Nanobody design against a Brevibacillus DinB-like protein

The target is a DinB-like domain-containing protein from Brevibacillus. Its site combines helix faces, short strands and flanking loops, and the binder is a 125-residue nanobody. All structures and binding effects here are computed, not measured.

Target sequence: MNIHAVRTELIDKVDGLSDTELNQRAMEGVWTIGQVLEHLYLTEKAVAYHVRKALSNEDVQIEPKSISLILDRSNKVQAPAPYEPTDEPKHLQDLLLKLESTRTSLLAACEGAESSQLAKKGFTHPAFGLLDINQWIEFVGLHEQRHLEQIKEIKAHLSV

Starting nanobody: QVQLVETGGGLVQAGGSLRLSCAASGRTSSILSMAWFRQAPGTEREFVALITLDGGTEYADSVKGRFVISRDNDKNMAYLQMNSLKSEDTAIYYCGAIVGDLGFSLNIEDSISYWGQGTQVTVSS

Predicted complex (target, then binder):
Amino acid sequence: MNIHAVRTELIDKVDGLSDTELNQRAMEGVWTIGQVLEHLYLTEKAVAYHVRKALSNEDVQIEPKSISLILDRSNKVQAPAPYEPTDEPKHLQDLLLKLESTRTSLLAACEGAESSQLAKKGFTHPAFGLLDINQWIEFVGLHEQRHLEQIKEIKAHLSV
Amino acid sequence: QVQLVETGGGLVQAGGSLRLSCAASGRTSSILSMAWFRQAPGTEREFVALITLDGGTEYADSVKGRFVISRDNDKNMAYLQMNSLKSEDTAIYYCGAIVGDLGFSLNIEDSISYWGQGTQVTVSS
Repeated sequence: MNIHAVRTELIDKVDGLSDTELNQRAMEGVWTIGQVLEHLYLTEKAVAYHVRKALSNEDVQIEPKSISLILDRSNKVQAPAPYEPTDEPKHLQDLLLKLESTRTSLLAACEGAESSQLAKKGFTHPAFGLLDINQWIEFVGLHEQRHLEQIKEIKAHLSV
Repeated sequence: QVQLVETGGGLVQAGGSLRLSCAASGRTSSILSMAWFRQAPGTEREFVALITLDGGTEYADSVKGRFVISRDNDKNMAYLQMNSLKSEDTAIYYCGAIVGDLGFSLNIEDSISYWGQGTQVTVSS
């Protein structure tokens, strides 16, 4: 999944939302659009941190694997998400700045590295096992795409 | 909803072996990874072992080489083979499942969506 294309569509879908709309809850127990955006920020911030750490580590052998299961939203179980957003009201411009800052950090960490060099560094995803840095960048795109579909559903429900 | 039930705990002599089982029921097709944690009295719950979707395993340093995690997806079971048991292994052992709300934490414990009620393992001298 191309992280730039997904981010472009994400911004398009949230641009122009008021803070009232951003914080409107479609139904009890469902995140607001603002909470989904905060979750994306918290997740990518963690990925960027661990990517920087992994790049300084020794090379490892990492087997390719598919992580496209991230896009499958058919198992929407109610469980605490580890990077849960807060209940505080969100502000769109603040979230967009945070998202851009973490994306800048992620890309800067990989600057100047060849794809073959990134394939030799990695860290463990609790569900998918050991992933290389190219796969972690793919994860960021897929995870954002999953939540972009969630945002589209919220917007449709709220008629915004 | 996933329910997890641990079995196989009990009293064992130091140097002995036990095999713990974790039976999953409910929406078991949503389970991606399974893990074992343990908690001794007066301590925080600690990670023991993880088996991921692709069959990869990870272990806490304190059990590496002595414990083996495995799973049988057809039976919706996870197992923990515990060998060369020490008194320090005495704890309540909990099975955990990571399900389809994926990949949002890099901490294994924080990723657990469902926990079993635990089974006591007591290692005597």

Numbering is sequential along each chain rather than by an antibody scheme. Swaps are always in the binder, and the starting nanobody is the first working design.

Mutant 1. L102D, G103S and D110P all lie in CDR3. L102 rests on target I70 and F128, G103 grazes target H125 and F139, and D110 lies against target P82. This variant is a stronger predicted binder than the start and becomes the working design. The pose shifts: D102 forms salt bridges with target R73 and R146, S103 meets target W31, and P110 only brushes target Y83. Charge pairing plausibly helps, though this mutant cannot separate the three swaps.

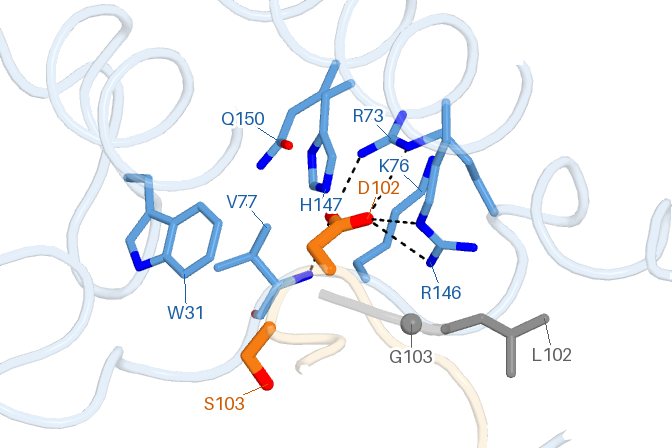
L102D and G103S near target W31, R73 and R146, with the old binder overlaid on the new pose, old side chains gray, new ones orange and target residues blue. Each close-up shows one of several predicted models, with close polar atoms joined by dashes; a bond that most other predictions lack is treated as absent in the text.

Mutant 2. R27Y and S33F in CDR1 accompany L106G in CDR3. R27 hydrogen-bonds to target S74, S33 to the backbone of target P126, and L106 sits against target A46, V47, W136 and F139. Our model estimates that the set sharply diminishes binding. No reliable pose emerges. Lost hydrogen bonds and lost nonpolar contact could both contribute.

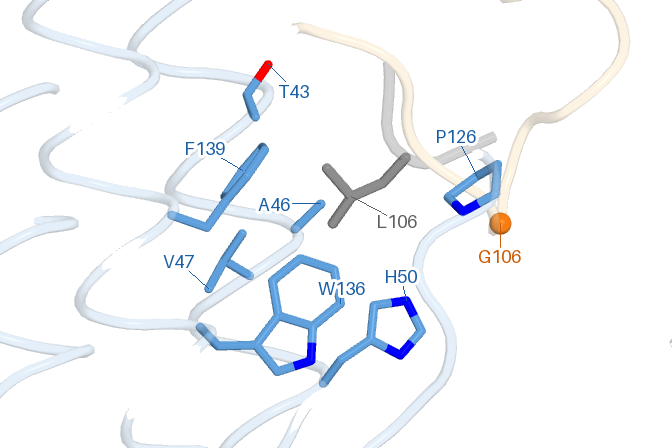
L106G, overlaid on the earlier pose, with target A46, V47, W136 and F139.

Mutant 3. S33F comes alone, replacing the serine that bonds to target P126 and touches target A127. Note on S33F: predicted binding goes far down. The complex again cannot be placed with confidence, so this swap alone could account for mutant 2. A phenyl ring cannot make the hydrogen bond and probably crowds the target loop.

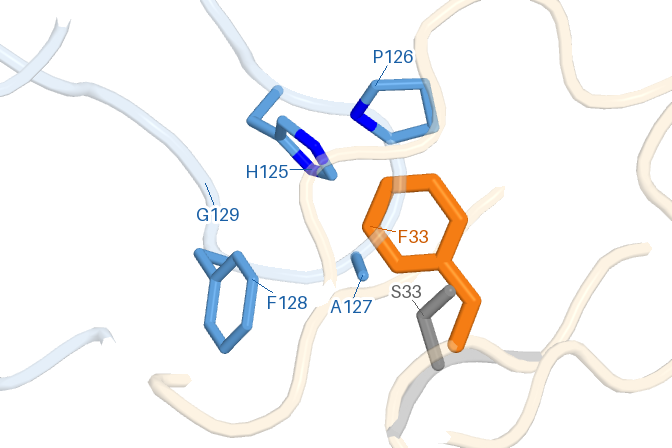
S33F, overlaid on the earlier pose, with target P126, A127 and F128.

Mutant 4. D102L restores the original leucine in place of the aspartate paired with target R73 and R146. It would seem that D102L leaves predicted affinity much lower. No dependable pose is found. Leucine is tolerated in the starting design, but with S103 and P110 present the interface appears to rely on the charge.

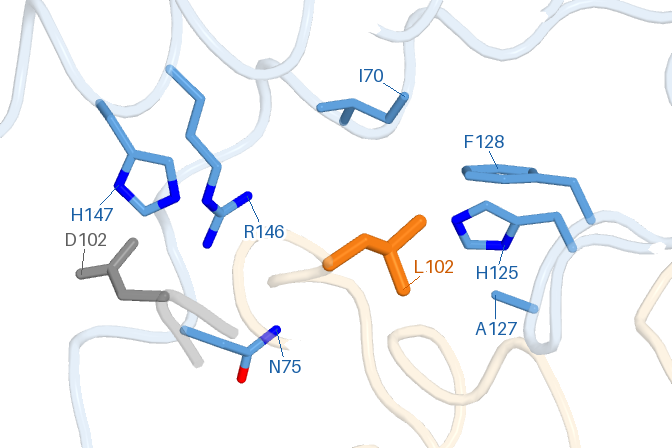
D102L, overlaid on the earlier pose, with target I70, F128 and R146.

Mutant 5. G100D adds a side chain to a CDR3 glycine whose backbone hydrogen-bonds to target R146. For G100D, computed binding is much higher, and this becomes the working design. D100 forms a salt bridge with target R146, leans on target K76 and bonds backbone to backbone with target V77. Binder R27, S30 and V99 also settle against that valine. A second carboxylate likely suits this basic patch and helps secure the neighboring loop.

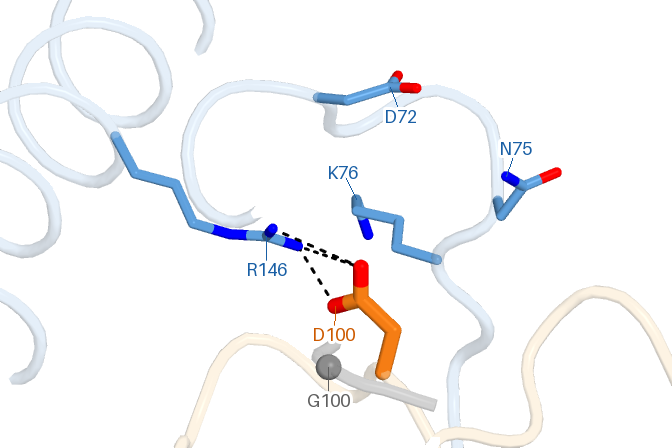
G100D with target N75, K76 and R146.

Mutant 6. D101I replaces a CDR3 aspartate that rests on target A79. The D101I variant is predicted to be a far weaker binder than the working design. I101 reaches target I70 and F128 in a shifted pose, while binder R27 and S30 leave target V77 and D100 leaves target K76. The new nonpolar contact seems to come at the expense of the hold on that loop.

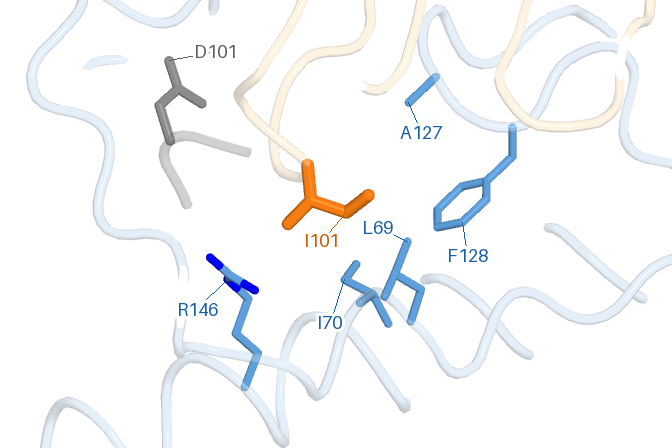
D101I, with the old binder overlaid on the new pose, near target I70 and F128.

Mutant 7. S33R, D102K and L106Y come together. S33 bonds to the backbone of target P126 and A127, D102 now pairs with target R73, K76 and R146, and L106 contacts target A46, V47 and W136. Our model estimates a steep loss of binding. It yields no trustworthy pose. Lysine facing three positive side chains is an obvious suspect, but added bulk at the other positions may also matter.

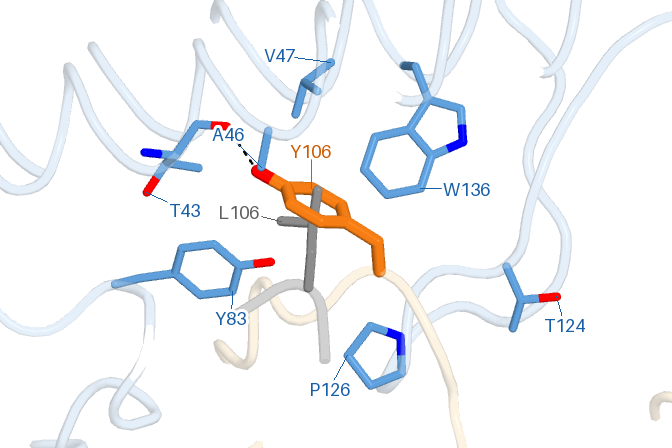
L106Y with target A46, V47 and W136.

Mutant 8. F104D replaces a CDR3 ring nestled among target I70, H125, F128, F139, H143 and R146. Note on F104D: predicted binding goes down. D104 instead hydrogen-bonds to target H39 and touches target L42, and binder D100 loses its links to target K76, V77 and R146. A small charged group is probably a poor filler for this largely aromatic pocket.

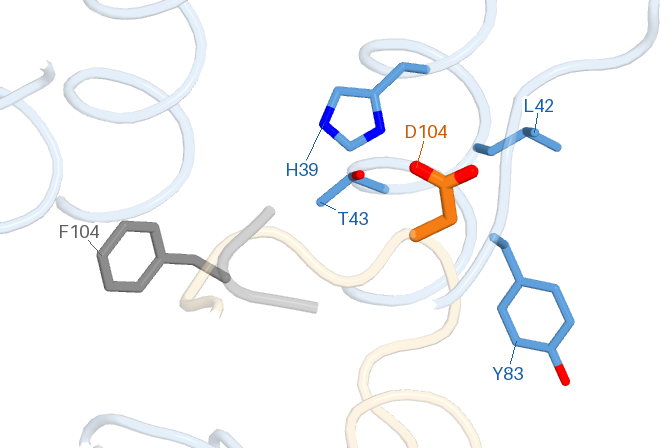
F104D, with the old binder overlaid on the new pose, near target H39 and L42.

Mutant 9. F104I, S113A and Y114F alter the same ring and two later CDR3 residues. S113 skims target A79 and P80, and Y114 lies on target P80. These swaps would seem to leave computed affinity lower. I104 only grazes target H39 and H125, and A113 and F114 make marginal contact. Nonpolar character alone may not suffice at binder position 104, although its effect is not isolated.

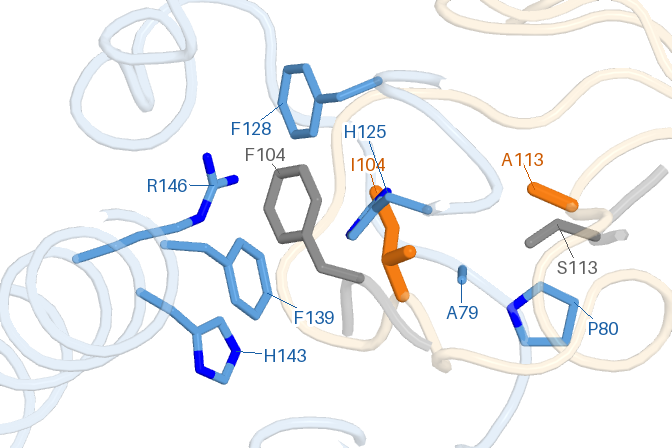
F104I and S113A with target P80, H125, F128 and F139.

Mutant 10. T52L in CDR2 joins D101L and P110Y. T52 lies against target A127 and G129, D101 touches target A79, and P110 has no lasting contact. For this set, predicted binding is much lower. L52 adds target F128, L101 moves to target L69 and F128, and Y110 brushes target P82. The pose shifts, breaking binder D54's salt bridge with target K65. As in mutant 6, a hydrophobic residue 101 may draw CDR3 out of place.

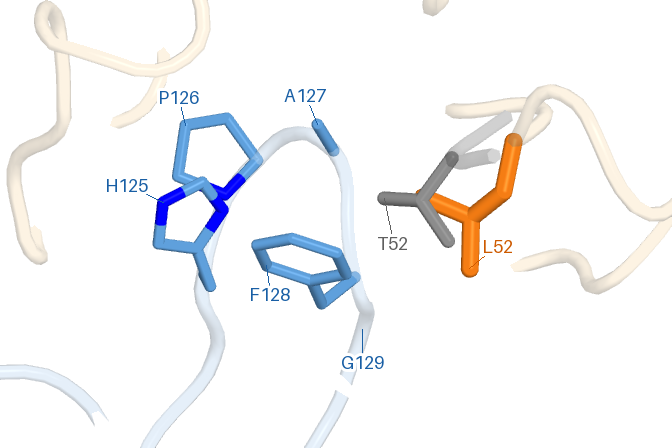
T52L with target A127, F128 and G129.

Mutant 11. S103Y, F104L and S113L all lie in CDR3. The S103 backbone bonds to target H39, F104 fills its pocket, and S113 skims target A79 and P80. This variant is expected to bind far more weakly than the working design. With no credible pose, the cause is unclear, though it could involve losing the ring or crowding its neighbor.

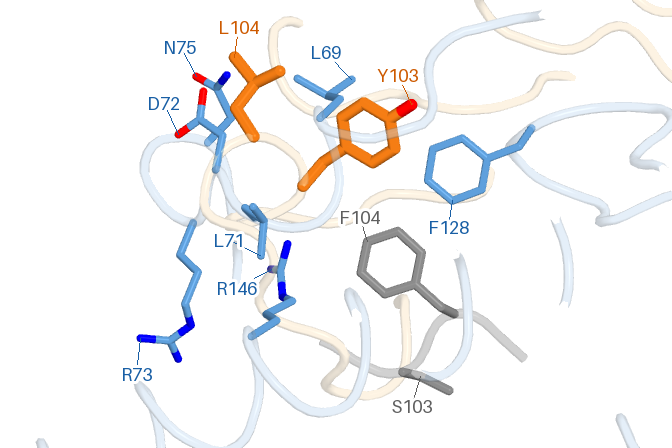
F104L and S103Y, overlaid on the earlier pose, with target L69, R73, F128 and R146.

Mutant 12. D102L now comes with D100 in place, removing the carboxylate shared by target R73, K76 and R146. Our model estimates that D102L greatly diminishes binding. The pose is once more unresolved, suggesting that the acid at binder position 100 cannot stand in for this one.

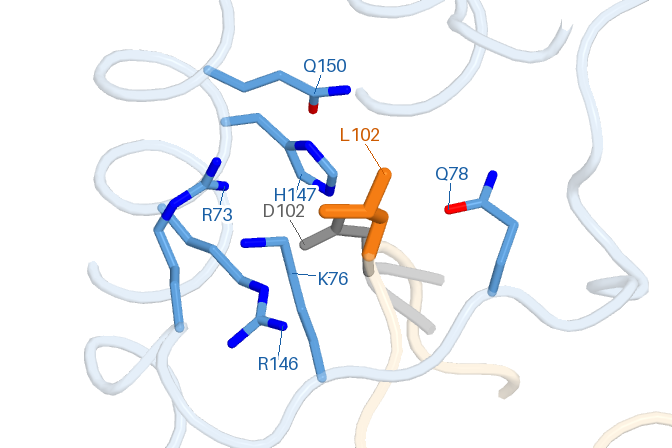
D102L with target R73, K76, R146 and H147.

Mutant 13. L32I, D54N and L106S span all three CDRs. L32 touches target A127, D54 pairs with target K65, and L106 covers target A46, V47 and W136. Note on these swaps: predicted binding drops steeply. I32 keeps its contact, but N54 has no stable partner. S106 still meets target W136 and bonds to target Y83, yet leaves the other two residues. The lost salt bridge and reduced packing are both plausible causes.

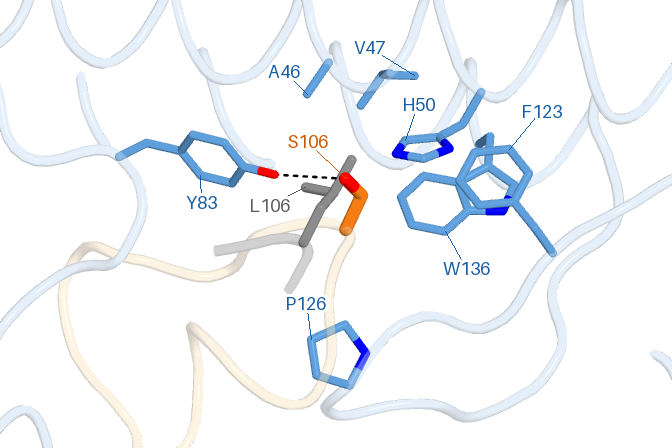
L106S with target A46, V47, Y83 and W136.

Mutant 14. S33P, L53A and S113G are combined. S33 bonds to the backbone of target P126 and A127, the backbone of CDR2's L53 bonds to that of target A127, and S113 is peripheral. The trio would seem to leave predicted affinity far lower. No convincing pose forms. Proline lacks serine's hydroxyl and may distort CDR1, but the other swaps could share the blame.

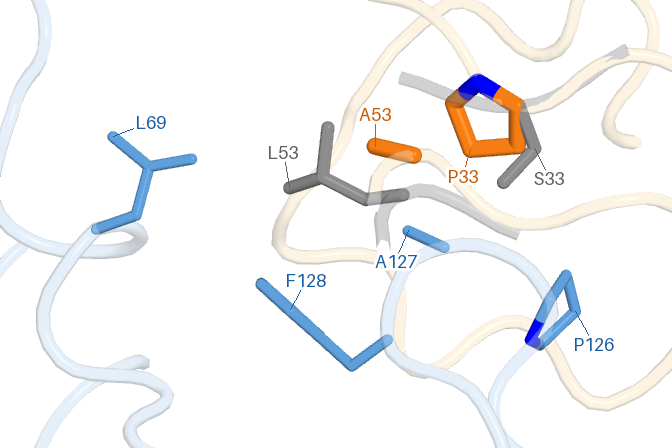
S33P and L53A, overlaid on the earlier pose, with target P126, A127 and F128.

Mutant 15. V99T puts a hydroxyl in place of one methyl on the CDR3 valine touching target V77. For V99T, modelled binding is much lower. T99 keeps no regular contact, the pose shifts, and binder R27 and S30 also leave target V77. Since the shape hardly changes, polarity is the likely problem.

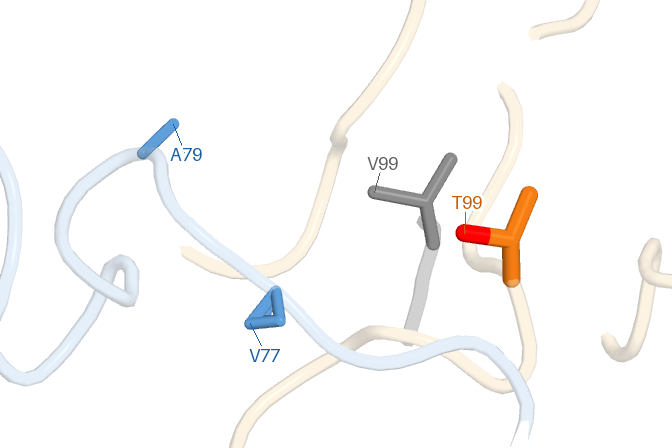
V99T with target V77 and A79.

Mutant 16. D100N, S103G and L106F come together. D100 engages target K76, V77 and R146, S103 bonds to target H39, and L106 covers target A46, V47 and W136. This variant is a weaker predicted binder than the working design. F106 adds target H50 and F123, while G103 just grazes target A79. N100 trades the salt bridge for hydrogen bonds, and binder R27, S30 and V99 all leave target V77. Those losses may outweigh the extra packing, so F106 cannot be judged alone.

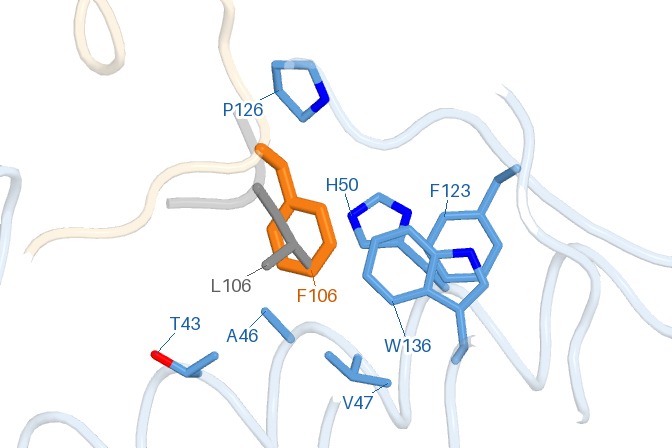
L106F with target A46, V47, H50, F123 and W136.

The best design overall is mutant 5, which carries G100D, L102D, G103S and D110P. Its interface is modelled with confidence, and it is predicted to bind far better than the start.

Final nanobody: QVQLVETGGGLVQAGGSLRLSCAASGRTSSILSMAWFRQAPGTEREFVALITLDGGTEYADSVKGRFVISRDNDKNMAYLQMNSLKSEDTAIYYCGAIVDDDSFSLNIEPSISYWGQGTQVTVSS

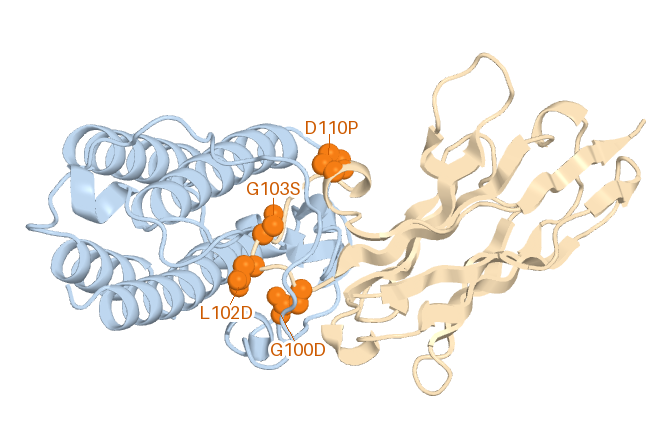
The whole final complex, with the target pale blue, the binder pale orange and side chains that differ from the start as orange spheres.

Against this target, the predictions favor a CDR3 that combines negative charge with close packing. Aspartates at binder positions 100 and 102 serve the basic patch of target R73, K76 and R146. Phenylalanine at 104 fills the pocket around target F128 and F139, and valine at 99 holds target V77. Outside CDR3, a small hydrogen-bonding serine at 33 suits the backbone of target P126 and A127. Leucine at 106 against target A46, V47 and W136, and aspartate at 54 opposite target K65, also look worth keeping, though neither is tested alone.

The predictions argue against removing the charge at binder position 102, adding bulk at 33, making 99 polar, making 101 hydrophobic or giving up the ring at 104. New contacts appear to be of little use when they displace the hold on target K76 and V77.